Q: The target is an ArsR family transcriptional regulator from Pseudomonas.

Target sequence: MKRNNLLAKEILEMVSTEDNSGGGLYRSEIFGIFTERYAHQGAGLEPAVSYHLHLLETAGFVKVTRTDHDEDNFEMTWAGHDFIEAN

Starting minibinder sequence: SKELKEQAENTKEMIKRKITTHKNILKIYKDAKKELKEKEESGEASEEEIENVKPVIKFLKKVIYNIGLKIIEAIFFYFFLLFLTYIDDNN

This is the structural model for those sequences.
């Protein structure tokens, strides 16, 4: 799957703007927001978002924590803020 | 301060977006549950089709619950920011 910098930035911006307290967003919240935002796009959005969440983790732009309910939590990092501000 | 008032306004707008998303996901969930019930009662859908829909319904239920909790948290935080703004304005 090909990297899309616009999608990566949109995900990072979502993690920043939708986080109430700095504790991050759950995977279900991220996909729920994208489901509502892009209801007309159809299939293919979920694999792309999952791939870019993985890329953001490996790049150090988000910190990922598993919870007891198989729900990953995605927290913004300092480097993730730097990426948004630079782009 | 100006920063506190801006932060409160941003939080208010975030709450509105979360409420809209929550409502839209709830409708999708209700429609999916209705479709599953109709397929089960009609007998026209295969067992595989029915079992493929159940994980989607479970996922939507989790989304609804988690966004609902975040809405409550954001509302509390919004009123906290209004309280801080009130104190700042009266000093």
């Amino acid at each position: 799957m090909k990297r899309n910098n616009l999608l990566a930035k949109e995900i990072l911006e979502m993690v920043s703007t939708e986080d109430n307290s700095g504790g991050g967003l759950y995977r279900s919240e991220i996909f729920g927001i994208f489901t509502e935002r892009y209801a007309h796009q159809g299939a293919g959005l979920e694999p792309a978002v999952s791939y870019h969440l993985h890329l953001l983790e490996t790049a150090g732009f988000v910190k990922v924590t598993r919870t007891d309910h198989d729900e990953d939590n995605f927290e913004m990092t300092w480097a993730g803020h730097d990426f948004i501000e630079a782009n | 301060s100006k920063e506190l008032k801006e932060q409160a306004e941003n939080t208010k707008e975030m709450i509105k977006r979360k409420i809209t998303t929550h409502k839209n996901i709830l409708k999708i969930y209700k429609d999916a549950k209705k479709e599953l019930k109709e397929k089960e009662e009609s007998g026209e859908a295969s067992e595989e089709e029915i079992e493929n829909v159940k994980p989607v319904i479970k996922f939507l239920k989790k989304v609804i619950y988690n966004i609902g909790l975040k809405i409550i948290e954001a509302i509390f935080f919004y009123f906290f920011l209004l309280f801080l703004t009130y104190i700042d304005d009266n000093n």

A: Every structure and every effect on binding here is computed from a model's assessment of the interface, not measured.

Q: Consider E73R, in the binder's second helix. Does it raise, lower, or preserve binding to the target?

A: The starting design has no reliable docking position, so the glutamate's contacts are unknown. The swap is predicted to preserve binding. The arginine only grazes target N20 and S21, probably too lightly to matter. The starting design remains the parent, the best design so far, on which the next swap is made.

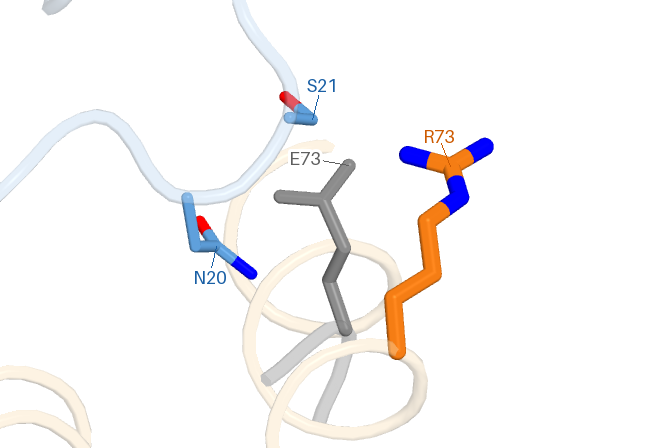
E73R is shown with the old side chain in gray, the new one in orange, and target N20 and S21 in blue. In every panel, a dashed line is a polar contact in that particular model; the discussion ignores those that don't recur across predictions.

Q: Is the R17K design, changed in the first helix, going to bind the target worse?

A: The arginine has no known partner in this parent. Yes, the prediction is worse, and the binder's placement stays uncertain. Lysine keeps the positive charge, so arginine's longer reach or forked tip may matter here.

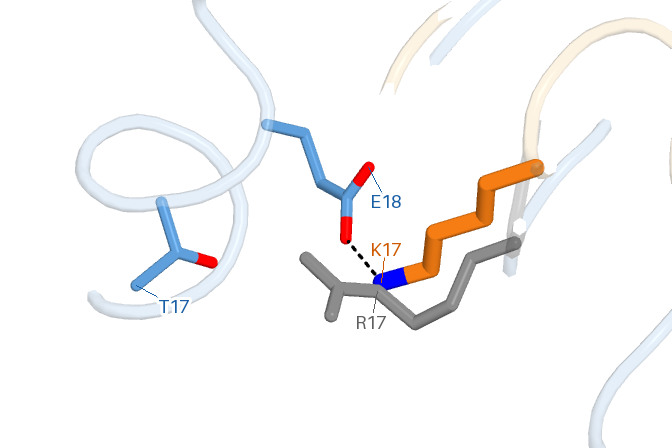
R17K is shown with target T17 and E18.

Q: Is binding lower or higher after I25N, also in the first helix?

A: What the isoleucine touches is unresolved. Predicted binding is lower, again without a dependable pose. Asparagine is polar and a poor helix former, so it may remove useful nonpolar surface or loosen the helix.

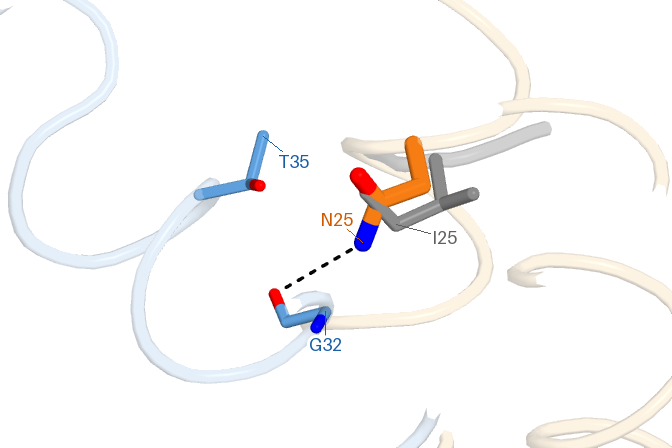
I25N appears beside target G32 and T35.

Q: Say we put E73D into the binder. Gain, loss, or no real change?

A: This is the same unplaced glutamate, and the model predicts a loss. No contacts can be assigned to the aspartate either. It holds the same charge on a shorter side chain and suits helices less well, which might account for the drop.

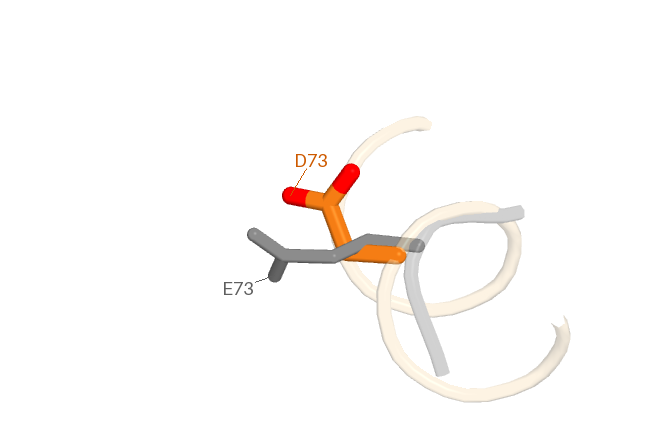
E73D is shown with the old binder laid onto the new pose and no target residue close enough to draw.

Q: Consider R17Q. Does it raise, lower, or preserve binding?

A: With the arginine's partners still undefined, the swap is predicted to lower binding. The design finds no settled position. Glutamine can form hydrogen bonds but is shorter and neutral, so polarity alone seems insufficient.

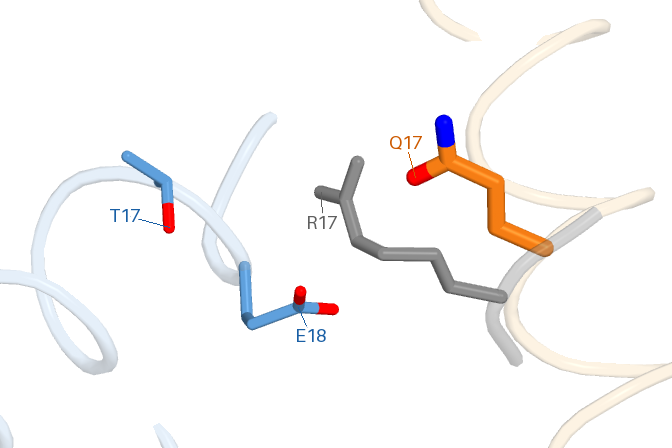
R17Q is drawn alongside target T17 and E18.

Q: Is R17H, replacing that same arginine, going to bind worse?

A: Yes, it is modelled as worse, with no trustworthy contacts to inspect. Histidine is short and mostly uncharged, and like lysine and glutamine it may lack the combination of reach and charge that arginine offers.

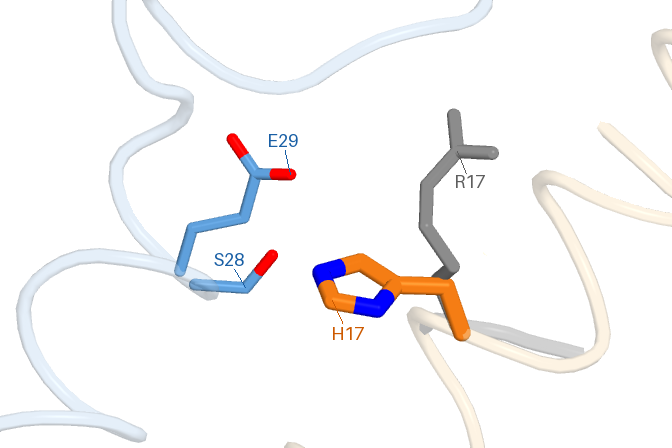
R17H is shown near target S28 and E29, with the old binder laid onto the new pose.

Q: Is binding lower or higher after V63M, in the second helix?

A: The valine's neighbors on the target are uncertain. Predicted binding is essentially the same. The methionine rests against target S28, F31 and G32, which suggests that a flexible nonpolar chain fits there without adding much. The swap is not carried forward.

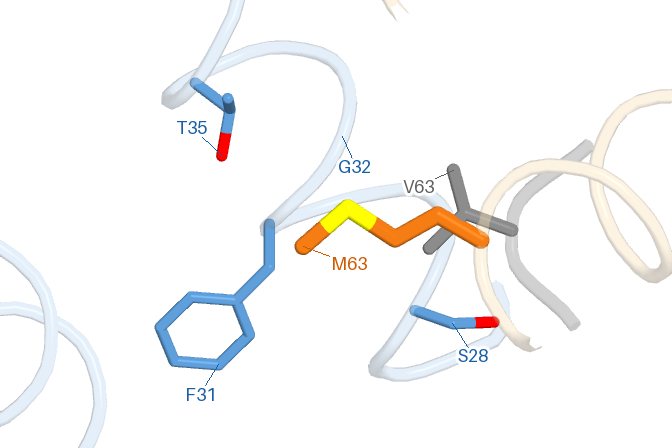
V63M appears with target S28, F31, G32 and T35.

Q: Say we build K18G into the first helix. Gain, loss, or no real change?

A: The lysine has no assignable contacts in this parent. A loss is predicted, and the docking remains unclear. Glycine removes the charged side chain and makes the backbone more flexible, and either could be costly.

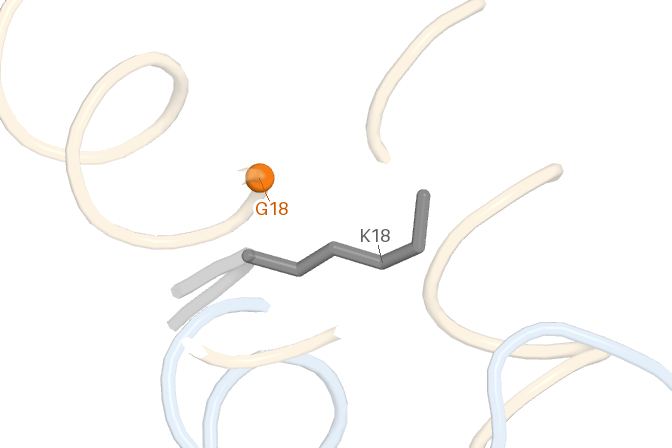
K18G is shown with the old binder overlaid on the new pose and no target residue near enough to include.

Q: Consider V63I, back at the valine with uncertain contacts. Does it raise, lower, or preserve binding?

A: It lowers predicted binding, and there is no firm pose to explain why. Since methionine is tolerated, size alone is an unlikely cause. Extra bulk may be harder to accommodate on a stiff, branched side chain.

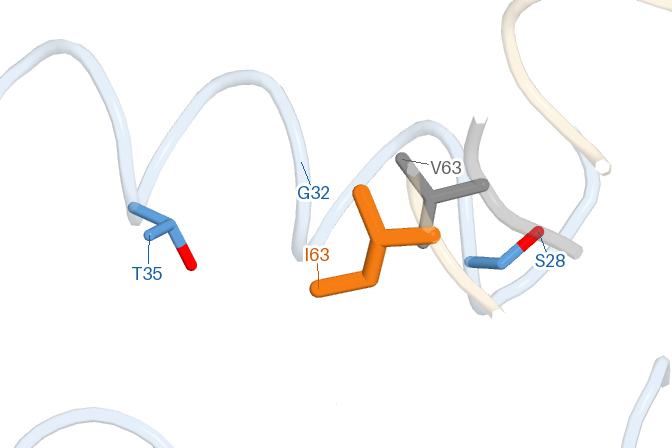
V63I is drawn with target S28, G32 and T35.

Q: Is the F59I design, altered in the second helix, going to bind worse?

A: The phenylalanine cannot be placed reliably against the target. Yes, binding is expected to be worse. The isoleucine's contacts are equally unclear, though the broad aromatic ring may offer packing that a smaller, branched group cannot.

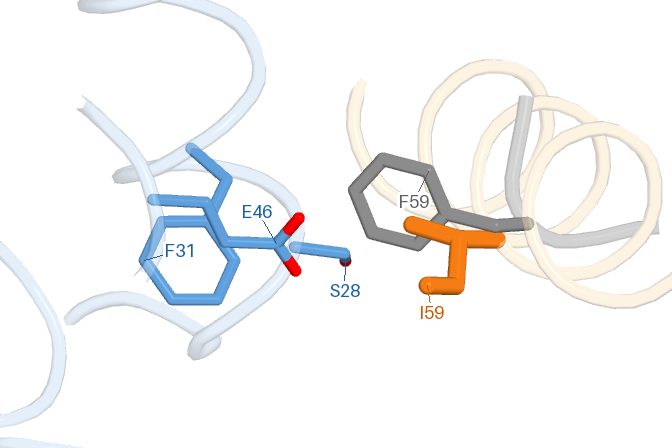
F59I is shown with target S28, F31 and E46.

Q: Is binding lower or higher after A74Y, further along that helix?

A: No partner is established for the alanine. Computed binding is lower, and the complex stays poorly defined. Tyrosine could be too large for the space, but that is a guess from its size.

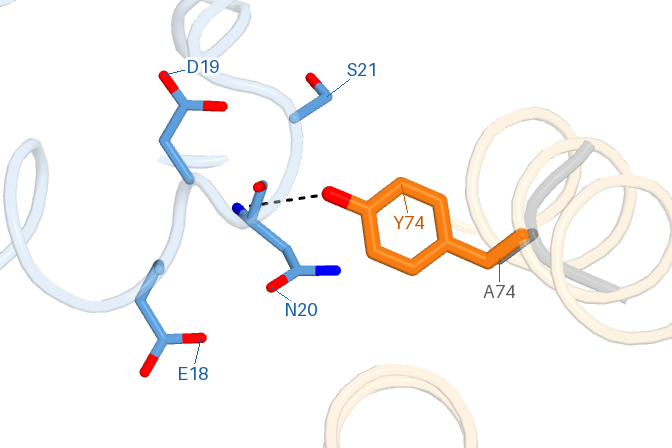
A74Y appears with target E18, D19, N20 and S21, with the old binder laid onto the new pose.

Q: Say we make E73F, replacing the unplaced glutamate with a ring. Gain, loss, or no real change?

A: A predicted loss, with no dependable view of the interface. Glutamate and arginine fare alike here while aspartate and phenylalanine fare worse, so the position may prefer a long, water-friendly side chain of either charge.

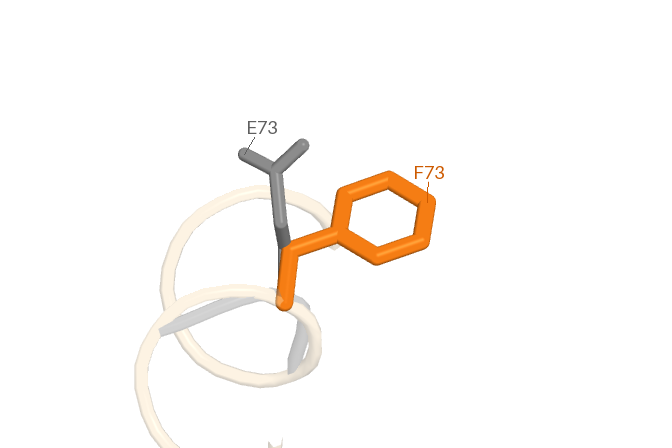
E73F is shown with the old binder superimposed on the new pose and no target residue within drawing range.

Q: Consider I67F, in the second helix. Does it raise, lower, or preserve binding?

A: The parent is still the starting design, so the isoleucine's contacts are unknown. The swap raises predicted binding greatly. The binder now takes a defined position, with the phenylalanine lying against target E29 and G32. Glycine has no side chain and leaves a shallow hollow on a helix, which a flat ring can plausibly cover better than isoleucine does. The I67F design becomes the parent.

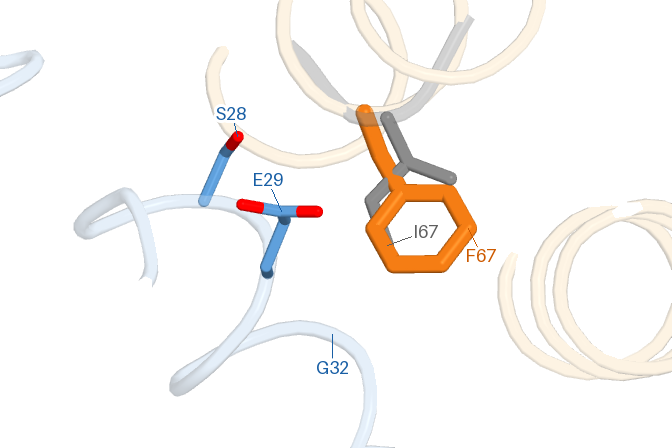
I67F is shown with target S28, E29 and G32, with the old binder laid onto the new pose.

Q: Is adding I25L to this parent going to make it bind worse?

A: Binder I25 now sits against target G32, T35 and E36. No, the two designs are predicted to bind about equally. Leucine meets the same residues, although binder I28 loses its contact with target T35. Taken with the drop for asparagine, this suggests that nonpolar character matters more than exact shape. The parent keeps isoleucine.

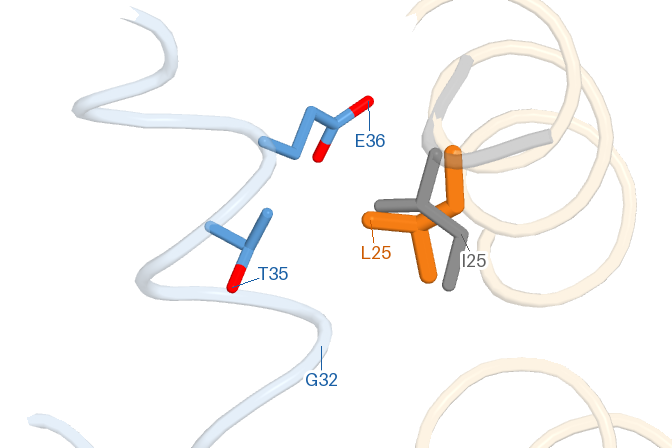
I25L appears beside target G32, T35 and E36.

Q: Is binding lower or higher after K18L?

A: In this parent, binder K18 forms a salt bridge with target E29. Predicted binding is much lower, and the design no longer docks in a reliable way. Leucine favors helices but cannot pair with a carboxylate, so the missing positive charge is a likely explanation for both this result and the one with glycine.

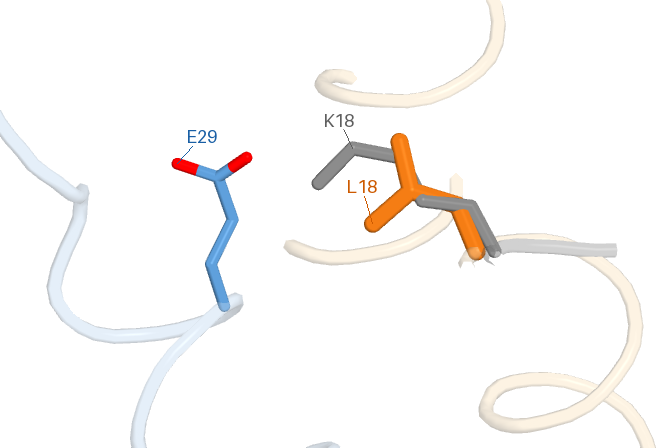
K18L is shown with target E29, with the variant laid onto the parent's pose.

Q: Say we engineer K18R instead. Gain, loss, or no real change?

A: Starting from the same lysine bridge to target E29, the model predicts a gain. Arginine keeps that bridge and adds one to target E18, while also packing against that glutamate and hydrogen bonding to its backbone. Its longer chain and broad guanidinium group probably let it span both acids. This design, I67F+K18R, is the new parent.

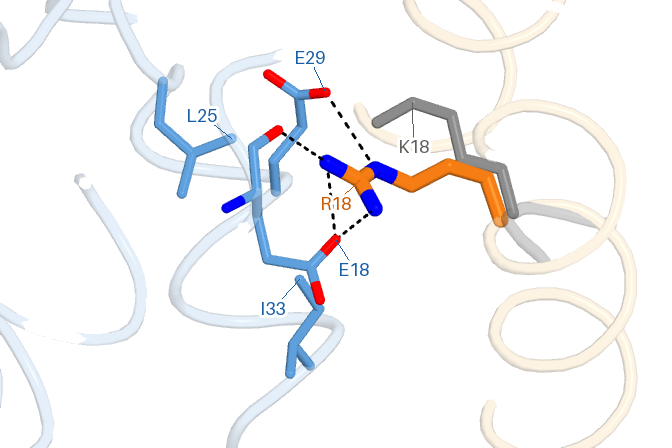
K18R is drawn with target E18, L25, E29 and I33.

Q: Consider R17M. Does it raise, lower, or preserve binding?

A: Binder R17 makes its own salt bridge to target E18 in this parent. The swap lowers predicted binding sharply. Methionine only brushes that glutamate and has no charge to offer it. Together with the earlier lysine, glutamine and histidine swaps, this suggests that the site needs both the charge and the geometry of arginine.

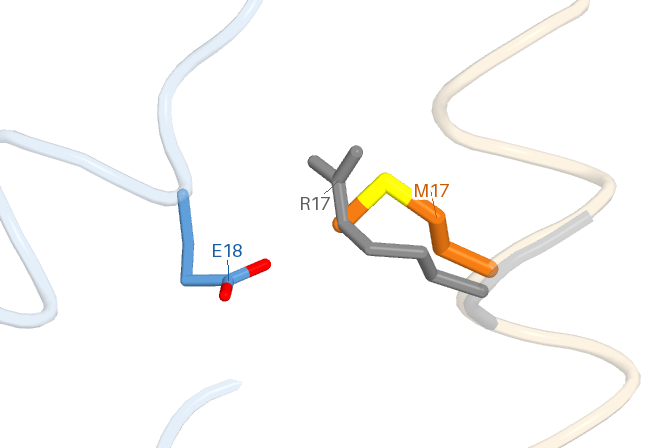
R17M appears next to target E18.

Q: Is the K70R design, changed in the second helix, going to bind worse?

A: Binder K70 lies against target Y26, E29 and E71 without forming a salt bridge. No, it is predicted to bind better. Arginine retains that packing and forms a salt bridge with target E71. Elsewhere, binder K62 now touches target H69 and hydrogen bonds to its backbone, and binder F67 gains a backbone hydrogen bond to target S28. The benefit may come from both the new charge pair and a closer seating of the helix. K70R joins the parent.

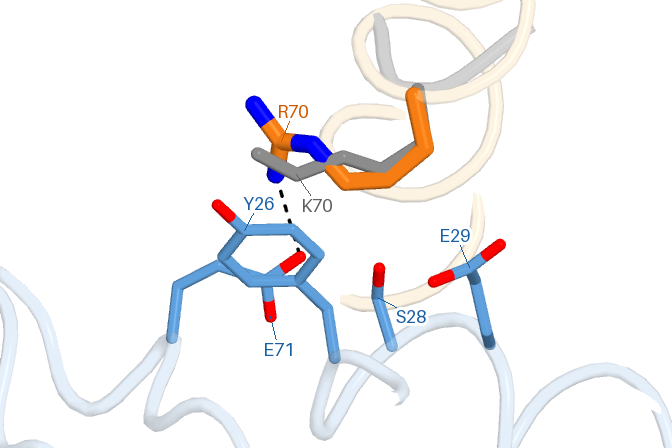
K70R is shown with target Y26, S28, E29 and E71.

Q: Is binding lower or higher after F67W?

A: Binder F67 nestles against target S28, E29 and G32, with that backbone hydrogen bond to S28. Predicted binding is far lower. Tryptophan touches the same residues plus target I33, and binder N66 picks up target S28, but the hydrogen bond is gone. Binder R18 also loses its packing and salt bridge with target E18, and binder I25 loses target E36. The larger ring probably pries the first helix away, so the parent keeps phenylalanine.

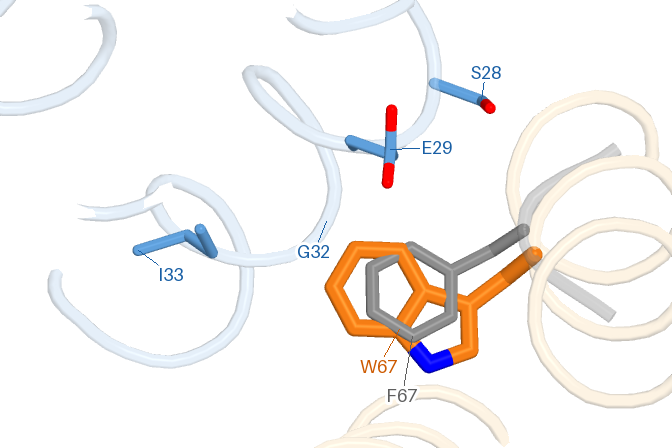
F67W is drawn with target S28, E29, G32 and I33.

Q: Which design comes out best overall?

A: The one carrying K18R+I67F+K70R. It is predicted to bind far better than the start, with a confidently modelled interface.

Its sequence is: SKELKEQAENTKEMIKRRITTHKNILKIYKDAKKELKEKEESGEASEEEIENVKPVIKFLKKVIYNFGLRIIEAIFFYFFLLFLTYIDDNN

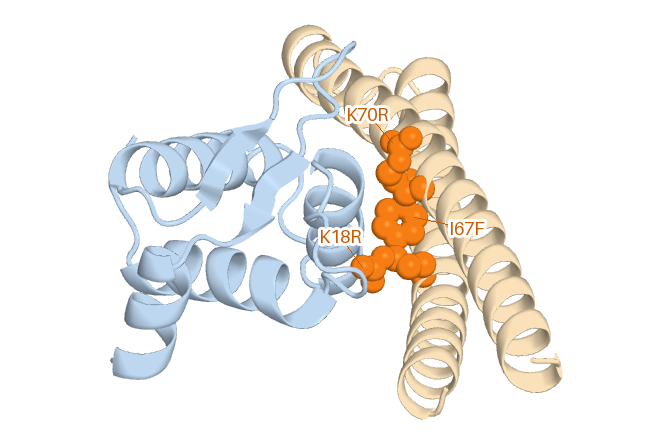
The whole final complex shows the target in pale blue, the binder in pale orange, and the side chains that differ from the start as orange spheres.

Q: What does this target want from a binder?

A: The predictions favor nonpolar packing along the target helix around G32, bordered by positive charges that meet its glutamates. Phenylalanine at binder position 67 gives the largest predicted gain. Arginine is favored at binder position 17 for target E18, at 18 for target E18 and E29, and at 70 for target E71. Lysine does less well at each.

In support, binder position 25 suits isoleucine or leucine against target G32, T35 and E36. Position 63 accepts valine or methionine beside target F31, and position 59 favors phenylalanine against target F31 and E46. The final model also has hydrogen bonds from binder T11 to target N20 and from binder T21 and N24 to target E36, plus a salt bridge from binder K62 to target D70, though no swap tests these.

The predictions argue against removing the positive charge at binder position 17 or 18, or enlarging 67 to tryptophan. In the loosely placed starting design, they also disfavor asparagine at 25, isoleucine at 59 or 63, aspartate or phenylalanine at 73, and tyrosine at 74.